# Mutational analysis of a minibinder against a prophage protein

The target is a prophage protein, or possibly one domain of it.

Target sequence: MKRGIFVDIPNEYSNVLWKVLKSIDIAVFDWRVRNEESYLIARGELDEALFPEEPSVVEGLALKKLVKDNVYYLIFADLKAYPKGEIAIDIETYEEFKESKCEVVVLAVDAQYIQIYAKDQKAIELMYENARNQGFYVEYVTDENDGRTRLSVW

Starting binder: MSEEFEEMVQEMRRRVRKMIRRLKKVIDKISDEDDKEFLRKIKKQFVQYLFLLGDPELSPEEKKELMEEVKEALKEYSELLEIFEEEVQ

The predicted pose of the binder on its target:
């Protein structure tokens, strides 16, 4: 069973999160976001935090605009998607993810990769194909190969 | 570039990440805004080190020089950060 994808990302200032997520409709969700350590880039320099330091819920359309229309250095980020109107209770394990209302988990790690979990198998395929078509190194994450014990970036 | 050298670069990036995390934790606990701002500047310096250590445009010689600079910064700011960590205990 496919759990999601693992995508290598280049060490660069870009809109990489949008490039990885654009094949699915992120605007349909409310997103629990946590800026673990990522920065907007202004005039080639690190600027303010990409996401709020405190965990917060961001409307999907606002998230889409933020990650599409800006340049940032994505180092660590934790984004979890819930159907609109649901209470976005945080989750820590894949078992908790499966039992929750959360539909998508996006983990950016060490400015080196993004690991994404999704319940919708079509979304997994769309994201895989999108990443391949753009030239990213991408793998499926499955029940058999997932070595991650916690859904966190640290 | 040798496999051993790349392992050294990745080890240095791990040390930088640990310092960034350590700074983040201390900043969250400090109430003095001037101290927070001071530590945020140091954290941004380590974020810049993280970017540069992964920059494919830097030569091996430039990365070696950078790693020496990062080692000194890690030592200096680890000592400084111990002071702030005691203060927030």
């Amino acid at each position: 069973m496919k759990r999601g994808i693992f995508v290598d990302i280049p060490n660069e200032y870009s809109n990489v999160l949008w490039k990885v997520l654009k094949s699915i409709d992120i605007a349909v969700f409310d997103w629990r976001v946590r800026n673990e350590e990522s920065y907007l880039i202004a005039r080639g320099e690190l600027d303010e935090a990409l996401f709020p330091e405190e965990p917060s819920v961001v409307e999907g359309l606002a998230l889409k605009k933020l990650v599409k229309d800006n340049v940032y250095y994505l180092i660590f980020a934790d984004l979890k998607a819930y159907p609109k109107g649901e209470i976005a209770i945080d989750i820590e394990t894949y078992e908790e993810f499966k039992e929750s209302k959360c539909e998508v988990v996006v983990l950016a790690v060490d400015a080196q990769y993004i690991q994404i979990y999704a319940k919708d198998q079509k979304a997994i395929e769309l994201m895989y194909e999108n990443a391949r078509n753009q030239g990213f190194y991408v793998e499926y994450v499955t029940d058999e190969n997932d070595g991650r014990t916690r859904l966190s970036v640290w | 570039m040798s496999e051993e050298f790349e392992e050294m670069v990745q080890e240095m990036r791990r040390r930088v990440r640990k310092m960034i995390r350590r700074l983040k934790k201390v900043i969250d606990k400090i109430s003095d805004e001037d101290d927070k701002e001071f530590l945020r500047k140091i954290k941004k310096q380590f974020v810049q080190y993280l970017f540069l250590l992964g920059d494919p445009e830097l030569s091996p010689e430039e990365k070696k020089e950078l790693m020496e600079e990062v080692k000194e910064a890690l030592k200096e700011y680890s000592e400084l950060l111990e002071i702030f960590e005691e203060e927030v205990q």

All structures and effects on binding are computed rather than measured, each outcome resting on how a predicted interface is judged.

## 1. R17M/I20T

The starting binder is the first reference for comparison. On its helix 1, R17 forms a salt bridge with target D110, and I20 rests against target E37. Predicted affinity is retained, and the reference stands. M17 meets target F76 and D110, while T20 makes no steady contact. New nonpolar packing may offset the lost salt bridge.

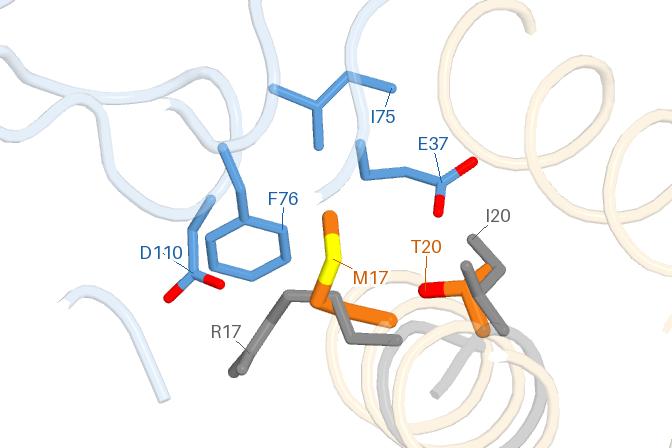
R17M/I20T near target E37, I75, F76 and D110, with old side chains gray, new ones orange and target residues blue. Only one of the repeated predictions is pictured each time, with dashes for its possible hydrogen bonds; the text counts only contacts that most of the models share.

## 2. R13N/K44E

Binder R13, on helix 1, grazes target N11, Y73, A111 and Q112. K44, on helix 2, lies against target Y39 and hydrogen-bonds to the backbone of target D47. With both mutations applied, predicted binding is reduced. N13 only brushes Q112, and E44 keeps Y39 but loses the bond. Glutamate's inability to donate a hydrogen bond may contribute.

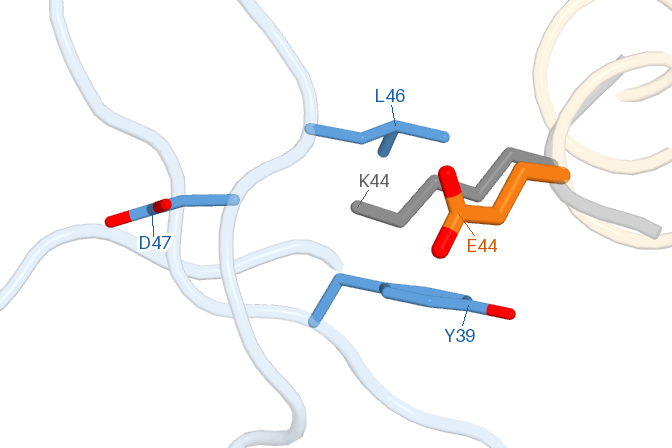
K44E near target Y39, L46 and D47.

## 3. Q10I/Q48E

Binder Q10 (helix 1) and Q48 (helix 2) lightly touch target Q112 and L46, respectively. With Q10I/Q48E, the binder is predicted to hold the target about as firmly, and neither mutation is kept. I10 loses contact while E48 settles against L46, apparently minor changes.

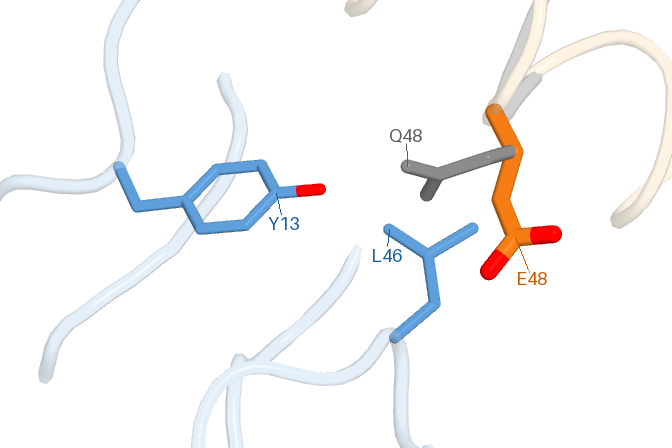
Q48E near target Y13 and L46.

## 4. Q10N/K44N

Binder Q10 skims target Q112, while K44 engages target Y39 and D47. In predicted binding, this variant is severely impaired. N10 still skims Q112, but N44 trades both partners for target L46, and packing elsewhere thins. Asparagine is probably too short to reproduce lysine's backbone bond, although its effect is not isolated.

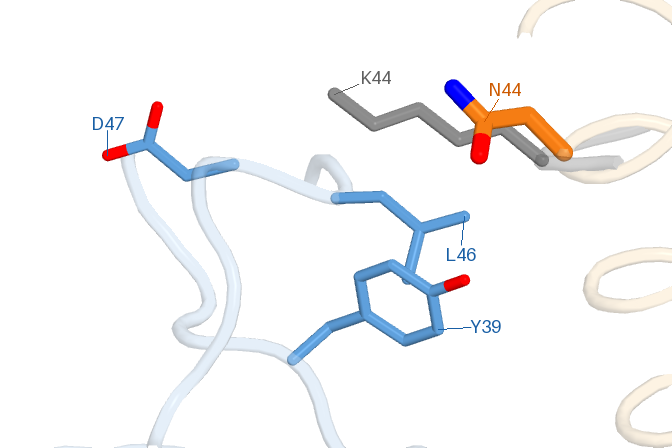
K44N near target Y39, L46 and D47.

## 5. R21M/V47L

Binder R21 (helix 1) leans on target W154, and V47 (helix 2) sits among target strand residues Y39, L46, Y73 and I75. Predicted affinity is greatly diminished versus the reference. M21 retains W154, but L47 loses Y73, and binder I20 and K44 also lose packing. The larger leucine may wedge the surfaces apart.

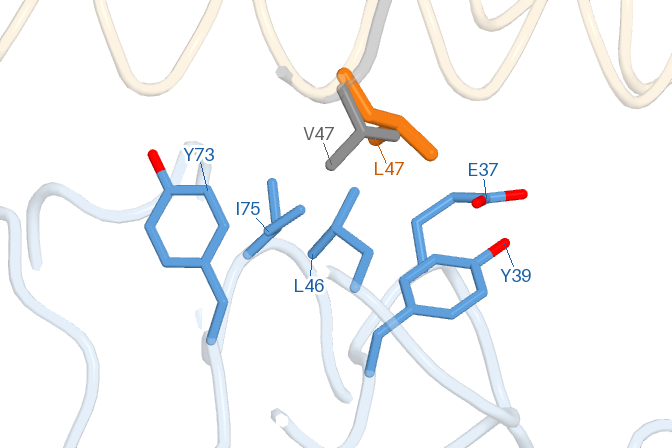
V47L near target E37, Y39, L46, Y73 and I75.

## 6. R13Y/R40K

Binder R13 loosely borders target N11, Y73, A111 and Q112, and R40 (helix 2) just reaches target E53. With this pair applied, binding is expected to weaken. Y13 rests on Q112, while K40 stays marginal. A rigid ring may suit this site less than flexible arginine, but the contacts offer no clear explanation.

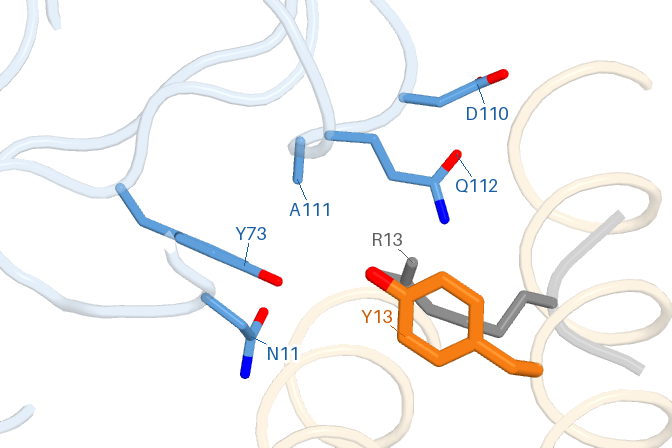
R13Y near target N11, Y73, D110, A111 and Q112.

## 7. I20L/K44I

Binder I20 contacts target E37, and K44 contacts target Y39 and the D47 backbone. With I20L/K44I, the modelled binder holds the target less firmly. L20 keeps E37, and I44 lies against target Y39 and L46 without the hydrogen bond. Three different replacements of K44 now accompany losses, suggesting that packing cannot replace that bond.

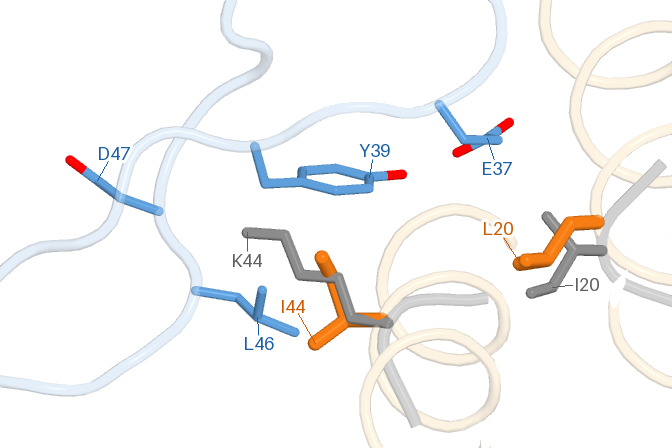
I20L/K44I near target E37, Y39, L46 and D47.

## 8. R21Q/F51D

Binder R21 touches target W154, while F51 (helix 2) nestles among target N11, E12, Y13 and Y73. Computed binding is sharply impaired. Q21 keeps W154, and D51 hydrogen-bonds to N11 and Y13 but no longer packs against N11 or E12. Polar bonds probably cannot repay losing the ring and placing a carboxylate near E12.

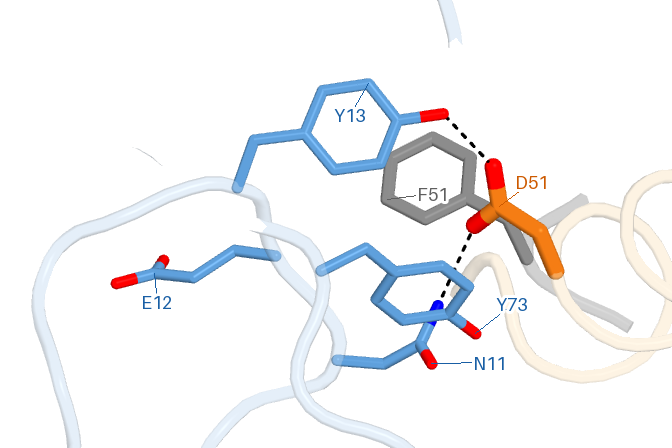
F51D near target N11, E12, Y13 and Y73.

## 9. R13M/L50A

Binder R13 makes glancing contacts around target N11 and Q112, as does L50 (helix 2) with target Y73 and I75. Predicted affinity falls far below that of the reference. M13 has no steady partner, and A50 only grazes N11 and Y73. Such faint contacts scarcely explain so large a loss.

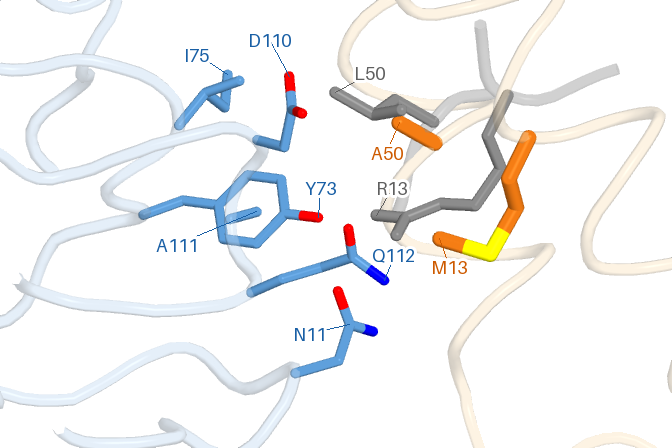
R13M/L50A near target N11, Y73, I75, D110, A111 and Q112.

## 10. V47A/Q48E

Binder V47 contacts target Y39, L46, Y73 and I75, and Q48 brushes L46. With V47A/Q48E applied, predicted binding is enhanced, and this variant becomes the reference. A47 touches only Y39, E48 rests on L46, and binder R21 gains target F76 and a bond to the V153 backbone. Alanine may let the helices seat better. The neutral result with Q48E in variant 3 points toward V47A, without isolating it.

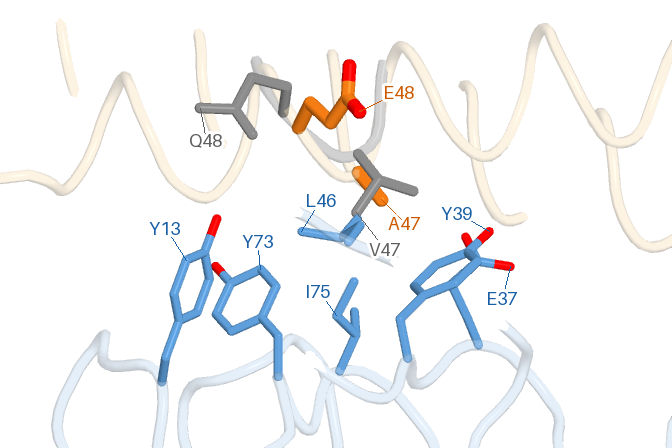
V47A/Q48E near target Y13, E37, Y39, L46, Y73 and I75.

## 11. R17I/R21K

Binder R17 now lies against target D110 and Q112. R21 touches target F76 and W154, pairs with D110 and bonds to the V153 backbone. With R17I/R21K, the binder is predicted to hold the target more firmly, and both mutations join the reference. I17 covers F76 and D110, while K21 keeps both aromatic partners but neither polar bond. Nonpolar packing around F76 may outweigh those bonds, though neither mutation can be credited alone.

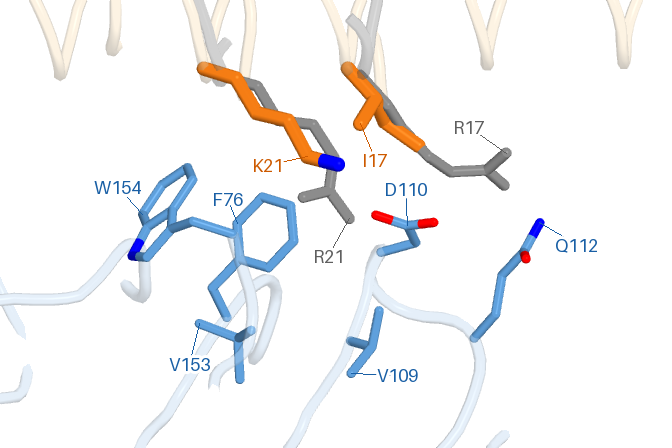
R17I/R21K near target F76, V109, D110, Q112, V153 and W154.

## 12. Q10E/F51Y

Binder Q10 skims target Q112, and F51 sits against target N11, E12, Y13 and Y73. Predicted binding is essentially unchanged, so the reference stays. E10 hydrogen-bonds to Q112, and Y51 reproduces phenylalanine's contacts, suggesting that either ring serves.

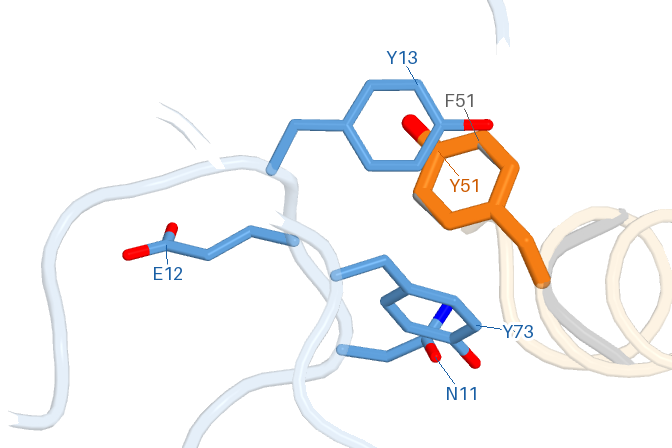
F51Y near target N11, E12, Y13 and Y73.

## 13. I20S/K43R

Binder I20 and K43 (helix 2) both contact target E37, the lysine through a salt bridge. Computed affinity is retained, and the mutations are not adopted. S20 hydrogen-bonds to E37, while R43 preserves the bridge and bonds to the target E36 backbone. These new bonds may merely replace bonds to water.

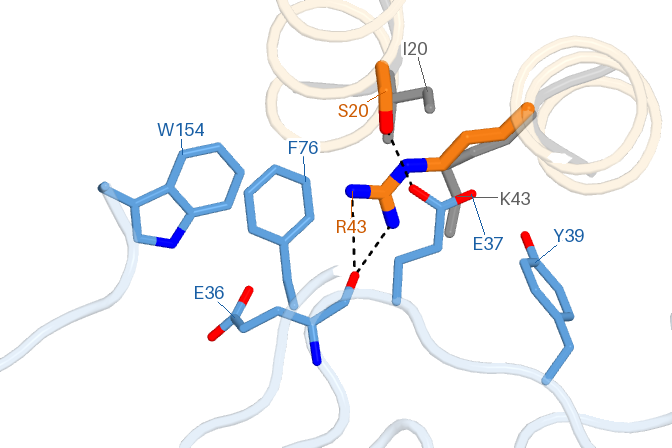
I20S/K43R near target E36, E37, Y39, F76 and W154.

## 14. K24R/D28A

On binder helix 1, K24 rests on target W154, and D28 has no steady partner. With both mutations applied, binding is expected to be maintained, and the reference stands. A28 stays free, while R24 adds target N35, E36 and a salt bridge with E37. The contacts do not explain the lack of gain.

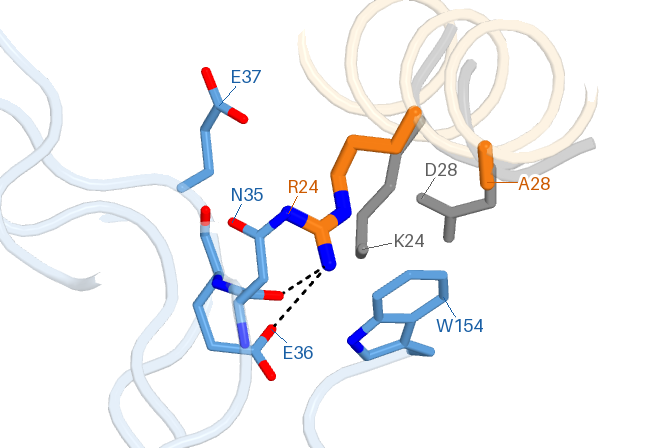
K24R/D28A near target N35, E36, E37 and W154.

## 15. I17L/E86K

Binder I17 covers target F76 and D110, whereas E86 (helix 3) makes no lasting contact. With I17L/E86K, the modelled binder holds the target about as firmly, and neither mutation is kept. L17 has the same partners and K86 has none, so the two aliphatic isomers appear interchangeable here.

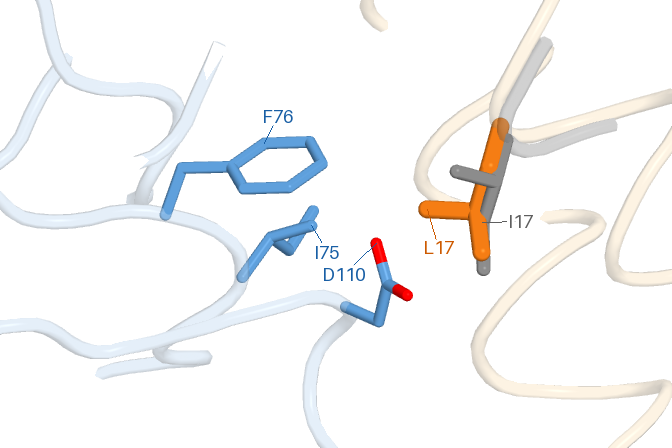
I17L near target I75, F76 and D110.

## 16. I20W/F51A

Binder I20 touches target E37, and F51 lies among target N11, E12, Y13 and Y73. In predicted binding, this variant is heavily impaired. W20 additionally reaches target I75 and F76, while A51 keeps its backbone bonds but loses packing against N11 and E12. Ring loss is a plausible cause, as in variant 8, though tryptophan's bulk may contribute.

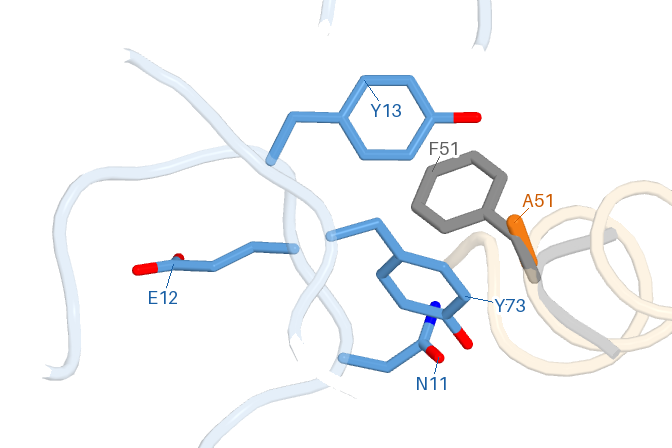
F51A near target N11, E12, Y13 and Y73.

## 17. I17V/A47L

Binder I17 meets target F76 and D110, and A47 meets target Y39. Predicted affinity is greatly diminished versus the reference. V17 hardly reaches its partners. L47 adds target L46, but binder I20, R40 and K44 lose contacts. This echoes variant 5 and suggests crowding at position 47, possibly compounded by the shorter V17.

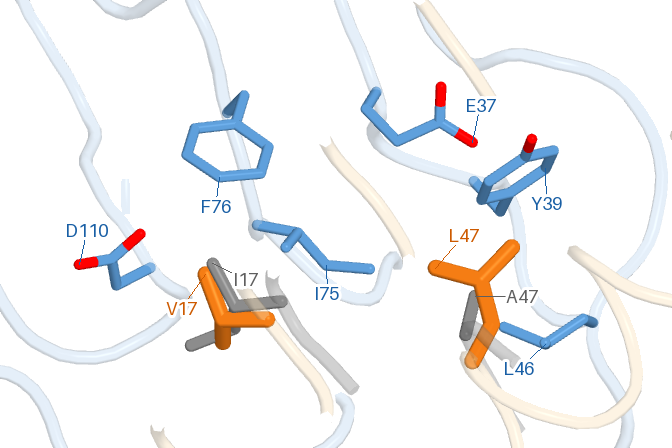
I17V/A47L near target E37, Y39, L46, I75, F76 and D110.

## 18. K43E/L50R

Binder K43 forms a salt bridge with target E37, and L50 rests on target I75. With K43E/L50R applied, predicted binding is maintained, and the reference stays. E43 faces the like-charged E37, whereas R50 bonds to target N11 and pairs with target D110. Binder R13 and K24 also gain salt bridges, so new attractions may balance the repulsion.

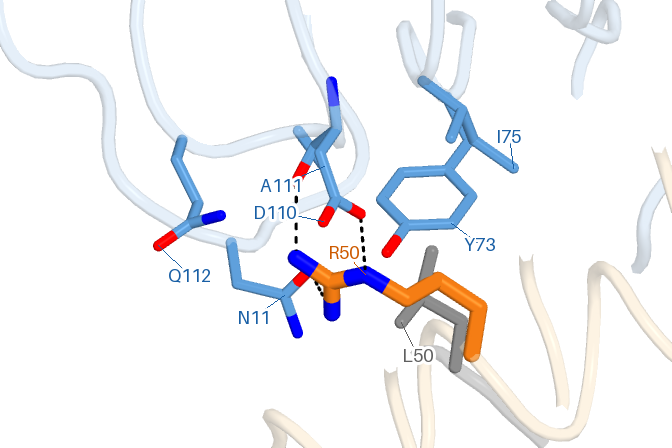
L50R near target N11, Y73, I75, D110, A111 and Q112.

## What the target favors

The best design is variant 11, which carries R17I/R21K/V47A/Q48E. It is predicted to bind far better than the starting binder, and its interface is modelled with confidence.

Final binder: MSEEFEEMVQEMRRRVIKMIKRLKKVIDKISDEDDKEFLRKIKKQFAEYLFLLGDPELSPEEKKELMEEVKEALKEYSELLEIFEEEVQ

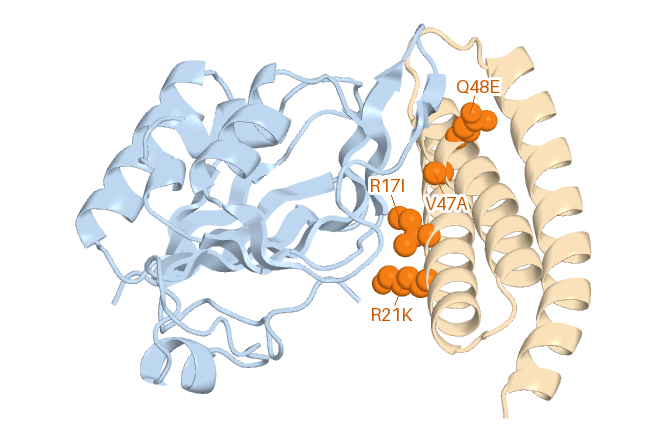
The final complex, with the target pale blue, the binder pale orange and side chains that differ from the start as orange spheres.

On binder helix 2, the predictions favor phenylalanine or tyrosine at 51, against target N11, E12, Y13 and Y73. They also favor a small residue at 47, facing target Y39, and lysine at 44, bonding to the target backbone at L46 and D47. Binder E48 rests on target L46, while R40 and K43 complement target E53 and E37.

On helix 1, they favor isoleucine or leucine at 17, over target F76, together with lysine at 21, against target F76 and W154. Arginine at 13, near target N11, appears worth keeping. Binder position 20 tolerates small polar residues, and position 50 accepts arginine alongside K43E.

The changes to avoid are leucine at 47, loss of the ring at 51, replacement of K44 or R13, and possibly alanine at 50, each inferred from paired mutations. Overall, the predictions seem to reward side chains that fit this surface more than they reward additional polar bonds.